Student: A phenylalanine sits among tyrosines on the strands of our target, the Bacillaceae UPF0738 protein GFC30_1164.

The target's sequence is: MRKTIRITRTEKRGNELWLVSDIPSFSTEGAVPKCYMLVNSDEQAFVYIIEKGDEFVYVSIPQPCWKEIKEVLTEPLTVWLRAGTNELELIGFSEELAYLIDNIAGNANYGEEMEKAVKETFLT

The starting minibinder, 85 residues long, is: EPFTFTEENPGRSLYFNLGNPNLFARLRREGDEVEVRVAVNLEDYFYRVPLEGAREAIIAAIEEALREEGLNPEDYREEIRRPRR

The predicted pose of the binder on its target:
């Protein structure tokens, strides 16, 4: 079973955007950012990859958070994960998000619902 | 050189331009073998392949992970041979 950290809210702290999971089901202590994002079209989420030990951990950013993360595309924000008490910078987040948004627009491979949601949130 | 390893850097990650399916891999040299962990649509598959001839063996492992997800590897032939990074 894959390990997922689902983001439930964001907080802006000056030039930092924090993605928050208050009660994660496992510890992310010692995890490293992989500077890579993918899409979970079934759940309409962007997923940032971190690695702890030999395991991938999937930081899921569901659609309710998208309005807030959109700001990383136009502002020089660093993006951080807070999972319980553990804090980790998600290096490369804005670049990967921009890549995915551009790649999803007009691309039926991501599914019609995902494409529509991305267009409505990021491209209007 | 996405499929090569050094003693100082025995591991690498492969990322792809597929979008759908989601595909990435983590490679780690262990002696004369390579551990290949492939994630397809957020499901992890684990393989061990010989270090000798590792490029083709890693590609074959990725193809098998795609098959395990019910996908046809021929649909992604060029992309899996030329990872994004």
């Amino acid at each position: 079973m894959r390990k997922t950290i689902r983001i439930t809210r964001t907080e802006k702290r000056g030039n930092e955007l924090w993605l928050v999971s208050d009660i994660p089901s496992f510890s992310t202590e010692g995890a490293v950012p992989k500077c890579y994002m993918l899409v979970n079209s079934d759940e309409q989420a962007f997923v940032y990859i971190i690695e702890k030990g030999d395991e991938f951990v999937y930081v899921s950013i569901p659609q309710p958070c998208w309005k807030e993360i959109k700001e990383v595309l136009t502002e020089p924000l660093t993006v951080w994960l807070r999972a319980g008490t553990n804090e980790l910078e998600l290096i490369g987040f804005s670049e990967e998000l921009a890549y995915l948004i551009d790649n999803i627009a007009g691309n039926a491979n991501y599914g019609e619902e995902m494409e529509k949601a991305v267009k409505e949130t990021f491209l209007t | 050189e996405p499929f090569t390893f050094t003693e100082e850097n025995p591991g690498r990650s492969l990322y792809f331009n597929l979008g759908n399916p989601n595909l990435f891999a983590r490679l780690r040299r262990e002696g004369d073998e390579v551990e290949v962990r492939v994630a397809v649509n957020l499901e992890d598959y684990f393989y061990r392949v010989p270090l000798e001839g590792a490029r083709e063996a890693i590609i074959a492992a990725i193809e098998e992970a795609l098959r395990e997800e019910g996908l046809n590897p021929e649909d992604y032939r060029e992309e899996i041979r030329r990872p994004r990074r």

How do they meet?

Tutor: That phenylalanine, F56, forms a hydrophobic patch with the target's Y36, L38 and Y58. The binder lays its strands across it, and its loops reach the target's helical residues E96, Y99 and N109. All structures and binding effects here come from computation, not measurement.

Student: Would the binder swap A39→L be a step backward?

Tutor: Yes, predicted binding worsens. Alanine on the binder's third strand rests against target F56, while the leucine candidate has no reliable pose. Leucine may be the wrong shape for that space.

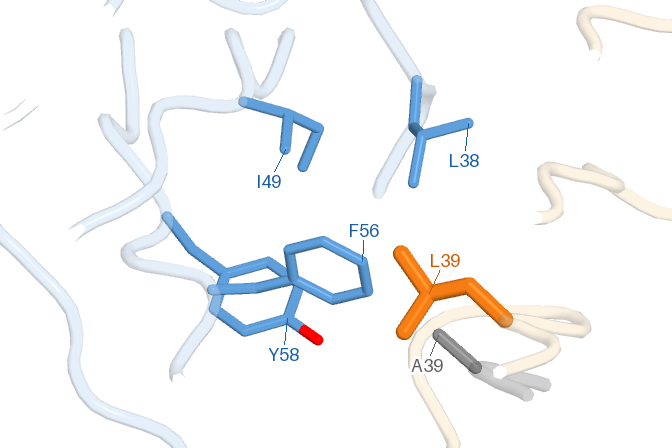
A39→L, with the old side chain gray, the new one orange, and target L38, I49, F56 and Y58 blue. Here and below, any dashes link polar atoms that lie close in one sampled model; a bond that most other predictions lack is treated as absent in the text.

Student: How does A39→I stack up against the starting design?

Tutor: Ahead of it in predicted binding, so it becomes the working design. Isoleucine keeps the contact with target F56. Binder N17 gains contacts with target Y99 and Y110, and binder N20 with target S41, though binder D44 loses its hydrogen bond to target Y58. Branching close to the backbone suits strands, which may explain why isoleucine outdoes leucine.

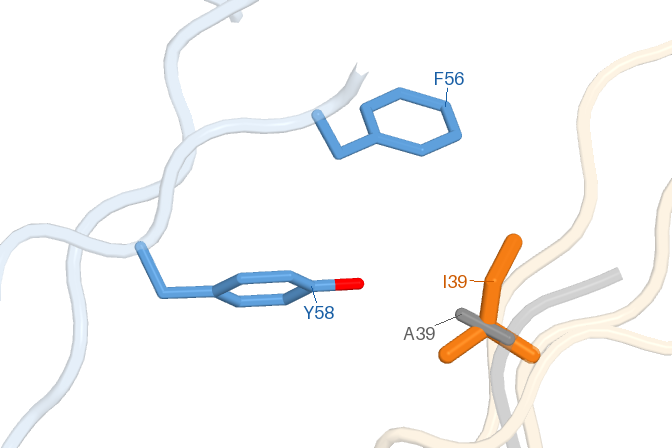
A39→I beside target F56 and Y58.

Student: Would you classify N22→D as affinity-enhancing, affinity-reducing or neutral?

Tutor: Strongly affinity-reducing, as modelled. This loop asparagine lies against target L38 and hydrogen-bonds to the backbone of target V39. With aspartate, the binder cannot be placed confidently, perhaps because a hydrogen-bond donor gives way to a charge beside hydrophobic surface.

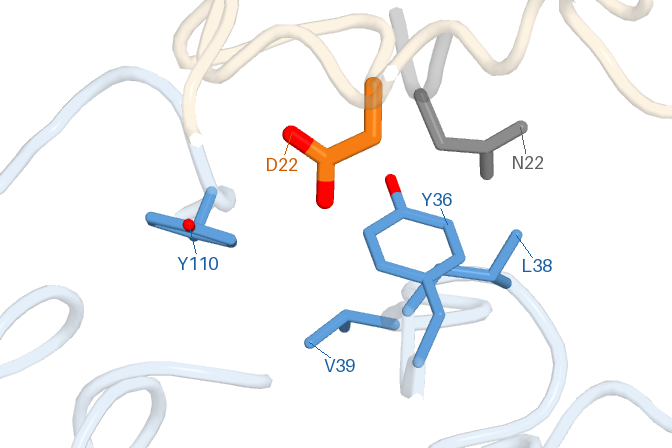
N22→D laid onto the earlier pose, with target Y36, L38, V39 and Y110.

Student: Say what L23→M does to the interaction.

Tutor: It is predicted to loosen it. Either residue, on the second strand, hydrogen-bonds to target Y36 through its backbone. The cost looks indirect, since binder N20 loses hydrogen bonds to the backbone of target N109 and Y110.

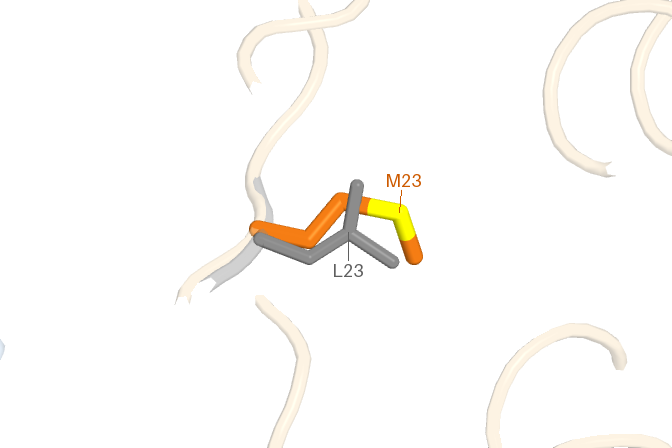
L23→M, with no target residue near enough to draw.

Student: Does N20→D sacrifice binding strength?

Tutor: Yes, predicted strength drops. This loop asparagine hydrogen-bonds to target S41, N109 and Y110. Aspartate keeps only the backbone-to-backbone bond with N109 and sits near target D42, where like charges probably repel.

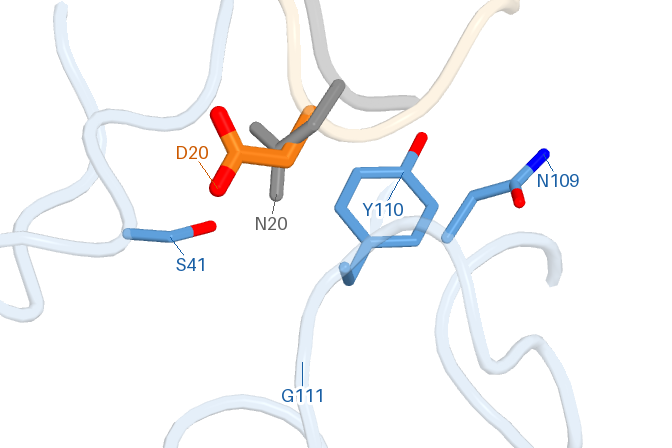
N20→D beside target S41, N109 and Y110.

Student: Would R84→D be a step backward?

Tutor: Yes, computed binding worsens sharply. Arginine in the binder's tail forms a salt bridge with target E96 and leans on target Y99. Aspartate gives no dependable pose, plausibly because it sets one acid against another.

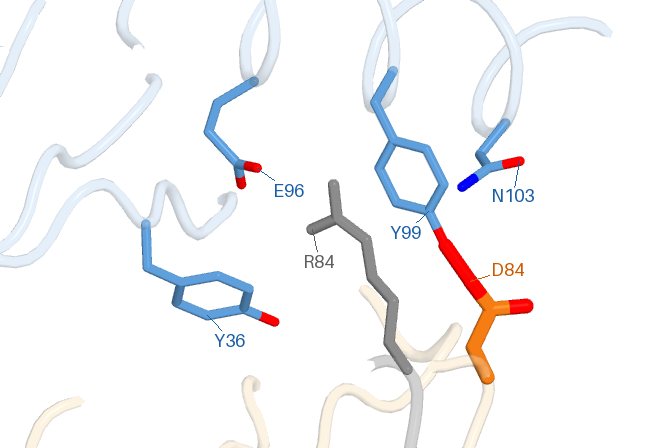
R84→D with target Y36, E96, Y99 and N103.

Student: How does R28→P compare with the working design?

Tutor: Far behind in the prediction, with its placement uncertain. This arginine pairs with target D54 in the starting design but has no steady contact in the working design, so lost contacts explain little. Proline lacks a backbone NH and may disrupt the second strand.

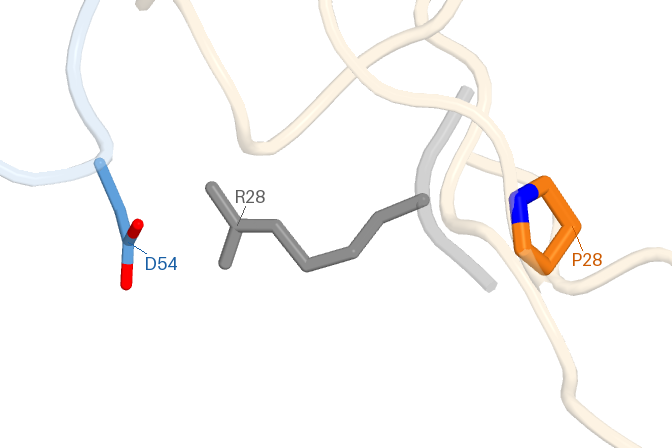
R28→P laid onto the earlier pose, with target D54.

Student: How would you classify N22→F?

Tutor: As affinity-reducing, by prediction. Phenylalanine still touches target L38 but loses the bond to target V39, and binder N17 and N20 lose contacts too. Both swaps here suggest that asparagine's amide matters.

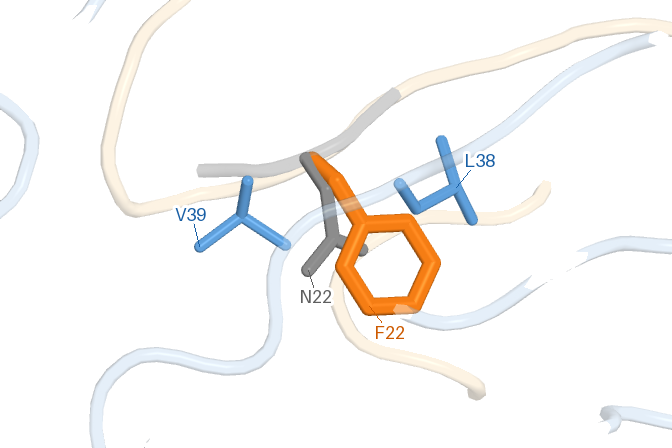
N22→F beside target L38 and V39.

Student: What does Y15→E do to the interaction?

Tutor: It loosens the modelled interaction greatly. Tyrosine on the first strand lies against target Y36 and hydrogen-bonds to the backbone of target K34. Glutamate yields no trustworthy pose, and is probably a poor substitute for ring-to-ring packing.

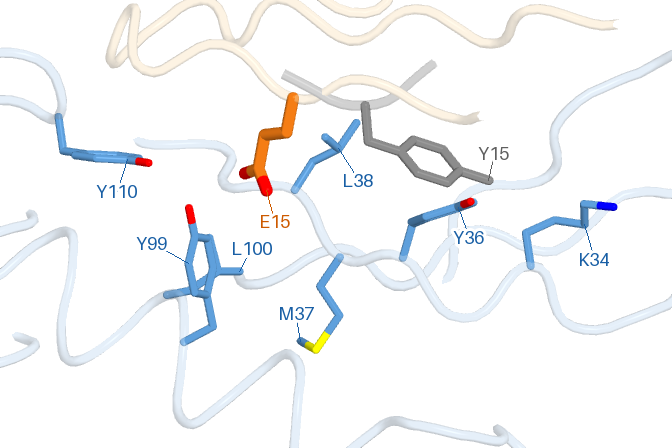
Y15→E with target residues including K34, Y36 and Y99.

Student: Does S13→D sacrifice binding strength?

Tutor: No, predicted strength improves greatly. Serine on the first strand only grazes target K34, whereas aspartate forms a salt bridge with it. That apparently outweighs having target E51 near the new acid, binder R26 near target K34, and fewer hydrogen bonds from binder N17 and N20. The working design now carries A39→I + S13→D.

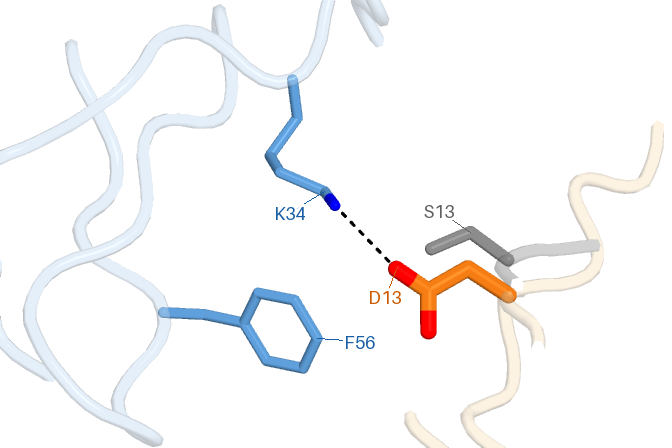
S13→D with target K34 and F56.

Student: Would L42→Q set the binder back?

Tutor: Yes, predicted binding is much worse. This loop leucine nestles against target R2, L38 and Y58. Glutamine loses L38, and binder F24 loses its contact with target Y58. A polar amide seems ill suited to this hydrophobic patch.

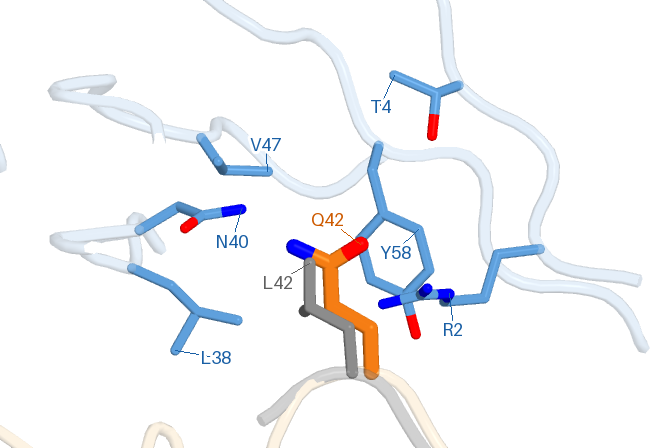
L42→Q with target residues including R2, L38 and Y58.

Student: How does L18→M stack up against the working design?

Tutor: Far behind it, as computed. This loop position merely trades a faint touch on target N109 for one on Y110. The damage may be indirect: binder N17 loses its bond to target Y110, and binder L42 its packing against target L38.

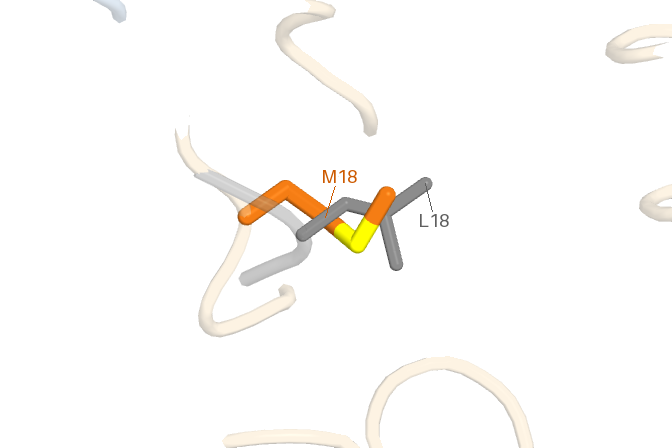
L18→M, with no target residue within drawing distance.

Student: Classify N20→D on the current working design.

Tutor: Strongly affinity-reducing, by prediction. Like asparagine, aspartate bonds to target N109 through the backbone and rests on target Y110, and it even adds a hydrogen bond to target S41. These contacts don't explain the drop, but the swap fares badly on both backgrounds.

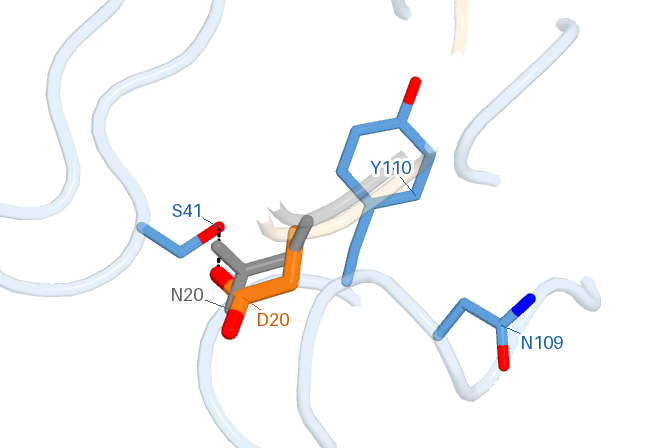
N20→D with target S41, N109 and Y110.

Student: Say what G19→F does to the interaction.

Tutor: It is expected to loosen it greatly. The loop glycine just brushes target N109 and Y110, while phenylalanine presses against target Y99, N103 and Y110. But the binder shifts, its N20 loses hold of target N109 and Y110, and its N17 loses the Y110 bond. The ring seems to gain contacts by displacing its neighbours.

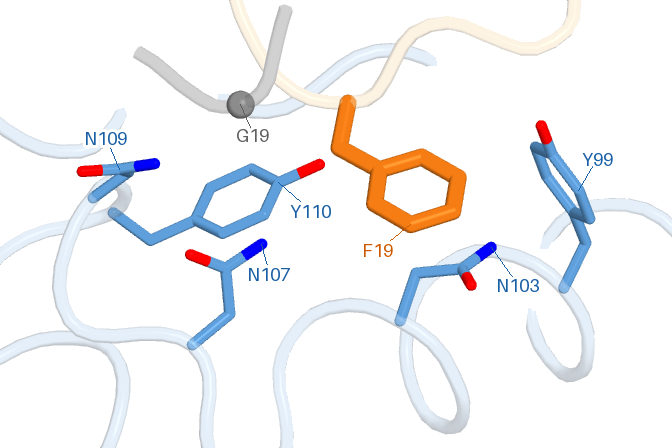
G19→F with target residues including Y99, N103 and Y110.

Student: Does R37→E cost binding strength?

Tutor: Yes, a great deal in the prediction. Arginine on the third strand lies on target F56 and hydrogen-bonds to the backbone of target D54. Glutamate makes no lasting contact, probably because it is shorter, cannot donate that bond and faces an acidic residue.

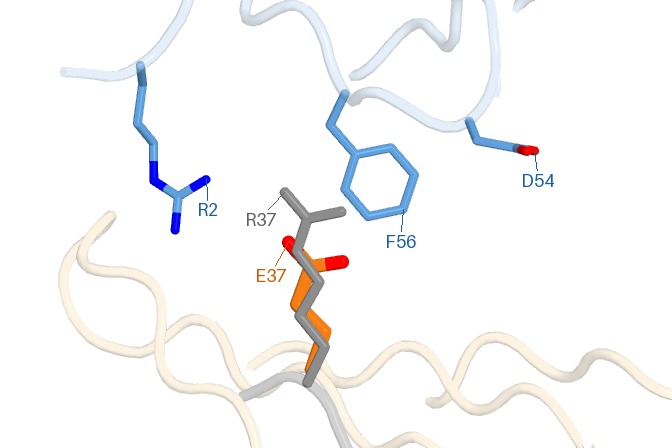
R37→E with target R2, D54 and F56.

Student: Would R84→M be a step backward?

Tutor: Yes, a large one for modelled binding. Methionine keeps the contact with target Y99 and adds target Y36, but gives up the salt bridge to target E96. Packing alone apparently cannot replace the charge.

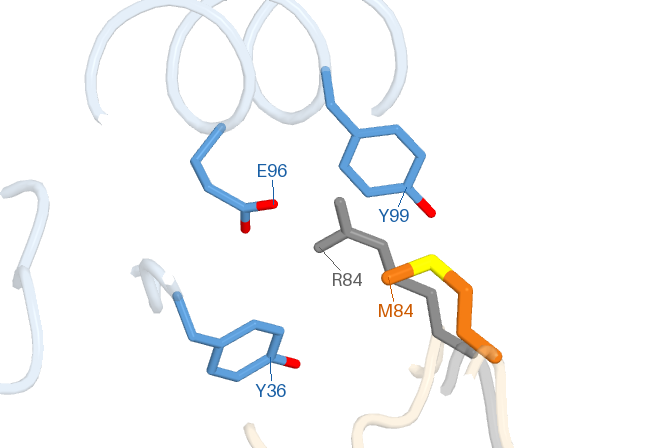
R84→M beside target Y36, E96 and Y99.

Student: Where does I39→R stand against the working design?

Tutor: Far behind in predicted binding. Isoleucine now only skims target F56 and Y58, yet arginine leaves no convincing pose. As with leucine, shape may be the problem, here compounded by charge.

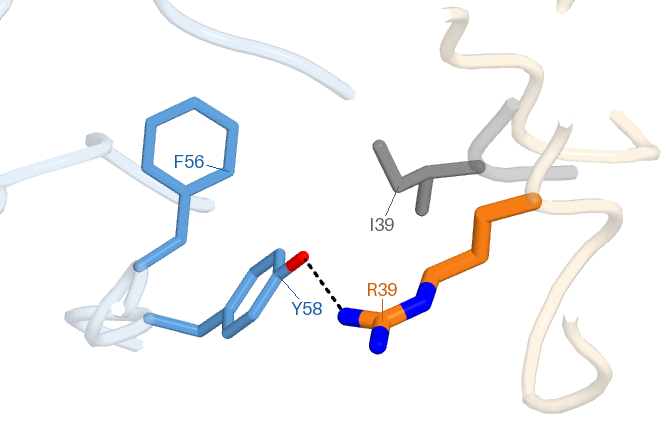
I39→R beside target F56 and Y58.

Student: Is R84→L affinity-enhancing, affinity-reducing or neutral?

Tutor: Strongly affinity-reducing, as computed. Where arginine engages target E96 and Y99, this candidate has no reliable placement. Aspartate, methionine and leucine all remove the positive charge, the likeliest common cause.

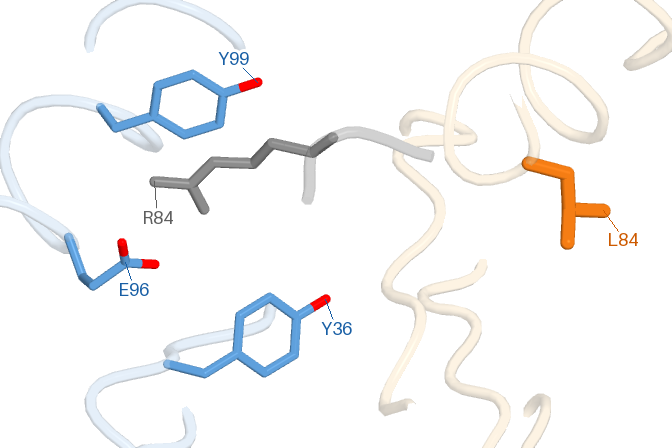
R84→L laid onto the earlier pose, with target Y36, E96 and Y99.

Student: What does F24→N do to the interaction?

Tutor: It loosens the predicted interaction severely. Phenylalanine on the second strand spans target Y36, L38, F56 and Y58. With asparagine the pose is uncertain, presumably because a small polar side chain cannot cover that patch.

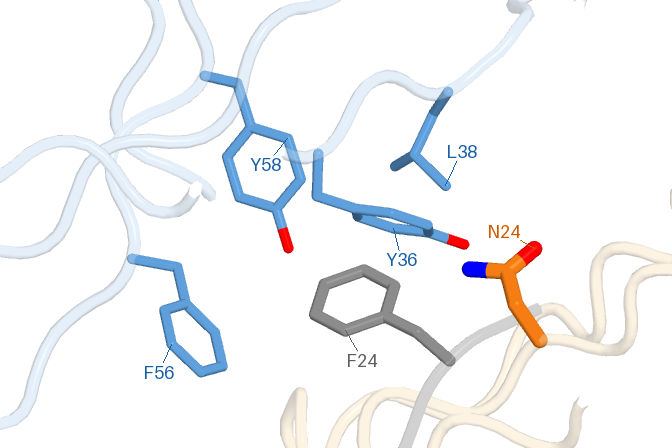
F24→N with target Y36, L38, F56 and Y58.

Student: Which design comes out best overall?

Tutor: A39→I + S13→D, which has a confidently modelled interface and is predicted to bind far better than the start.

Its sequence is: EPFTFTEENPGRDLYFNLGNPNLFARLRREGDEVEVRVIVNLEDYFYRVPLEGAREAIIAAIEEALREEGLNPEDYREEIRRPRR

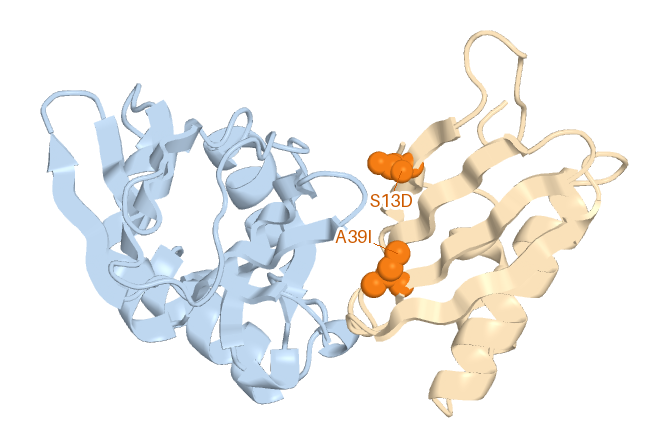
The whole final complex, with the target pale blue, the binder pale orange, and binder D13 and I39 as orange spheres.

Student: So what does this target want from a binder?

Tutor: The predictions favor hydrophobic cover for the target's Y36, L38, F56 and Y58, supplied by the binder's aromatic F24 and Y15 and aliphatic L42, with isoleucine at 39 on the edge. Around that, they favor matched charges: binder D13 for target K34, and binder R84 for target E96. Binder R37, N22 and N20 add hydrogen bonds to the target's backbone.

They disfavor polar replacements on the hydrophobic patch, acids at binder positions 15, 20, 22, 37 and 84, and neutral substitutes for R84. They also argue against a bulky ring at 19 or 22, proline at 28 and methionine at 18 or 23, so even side chains that hardly meet the target can be worth keeping.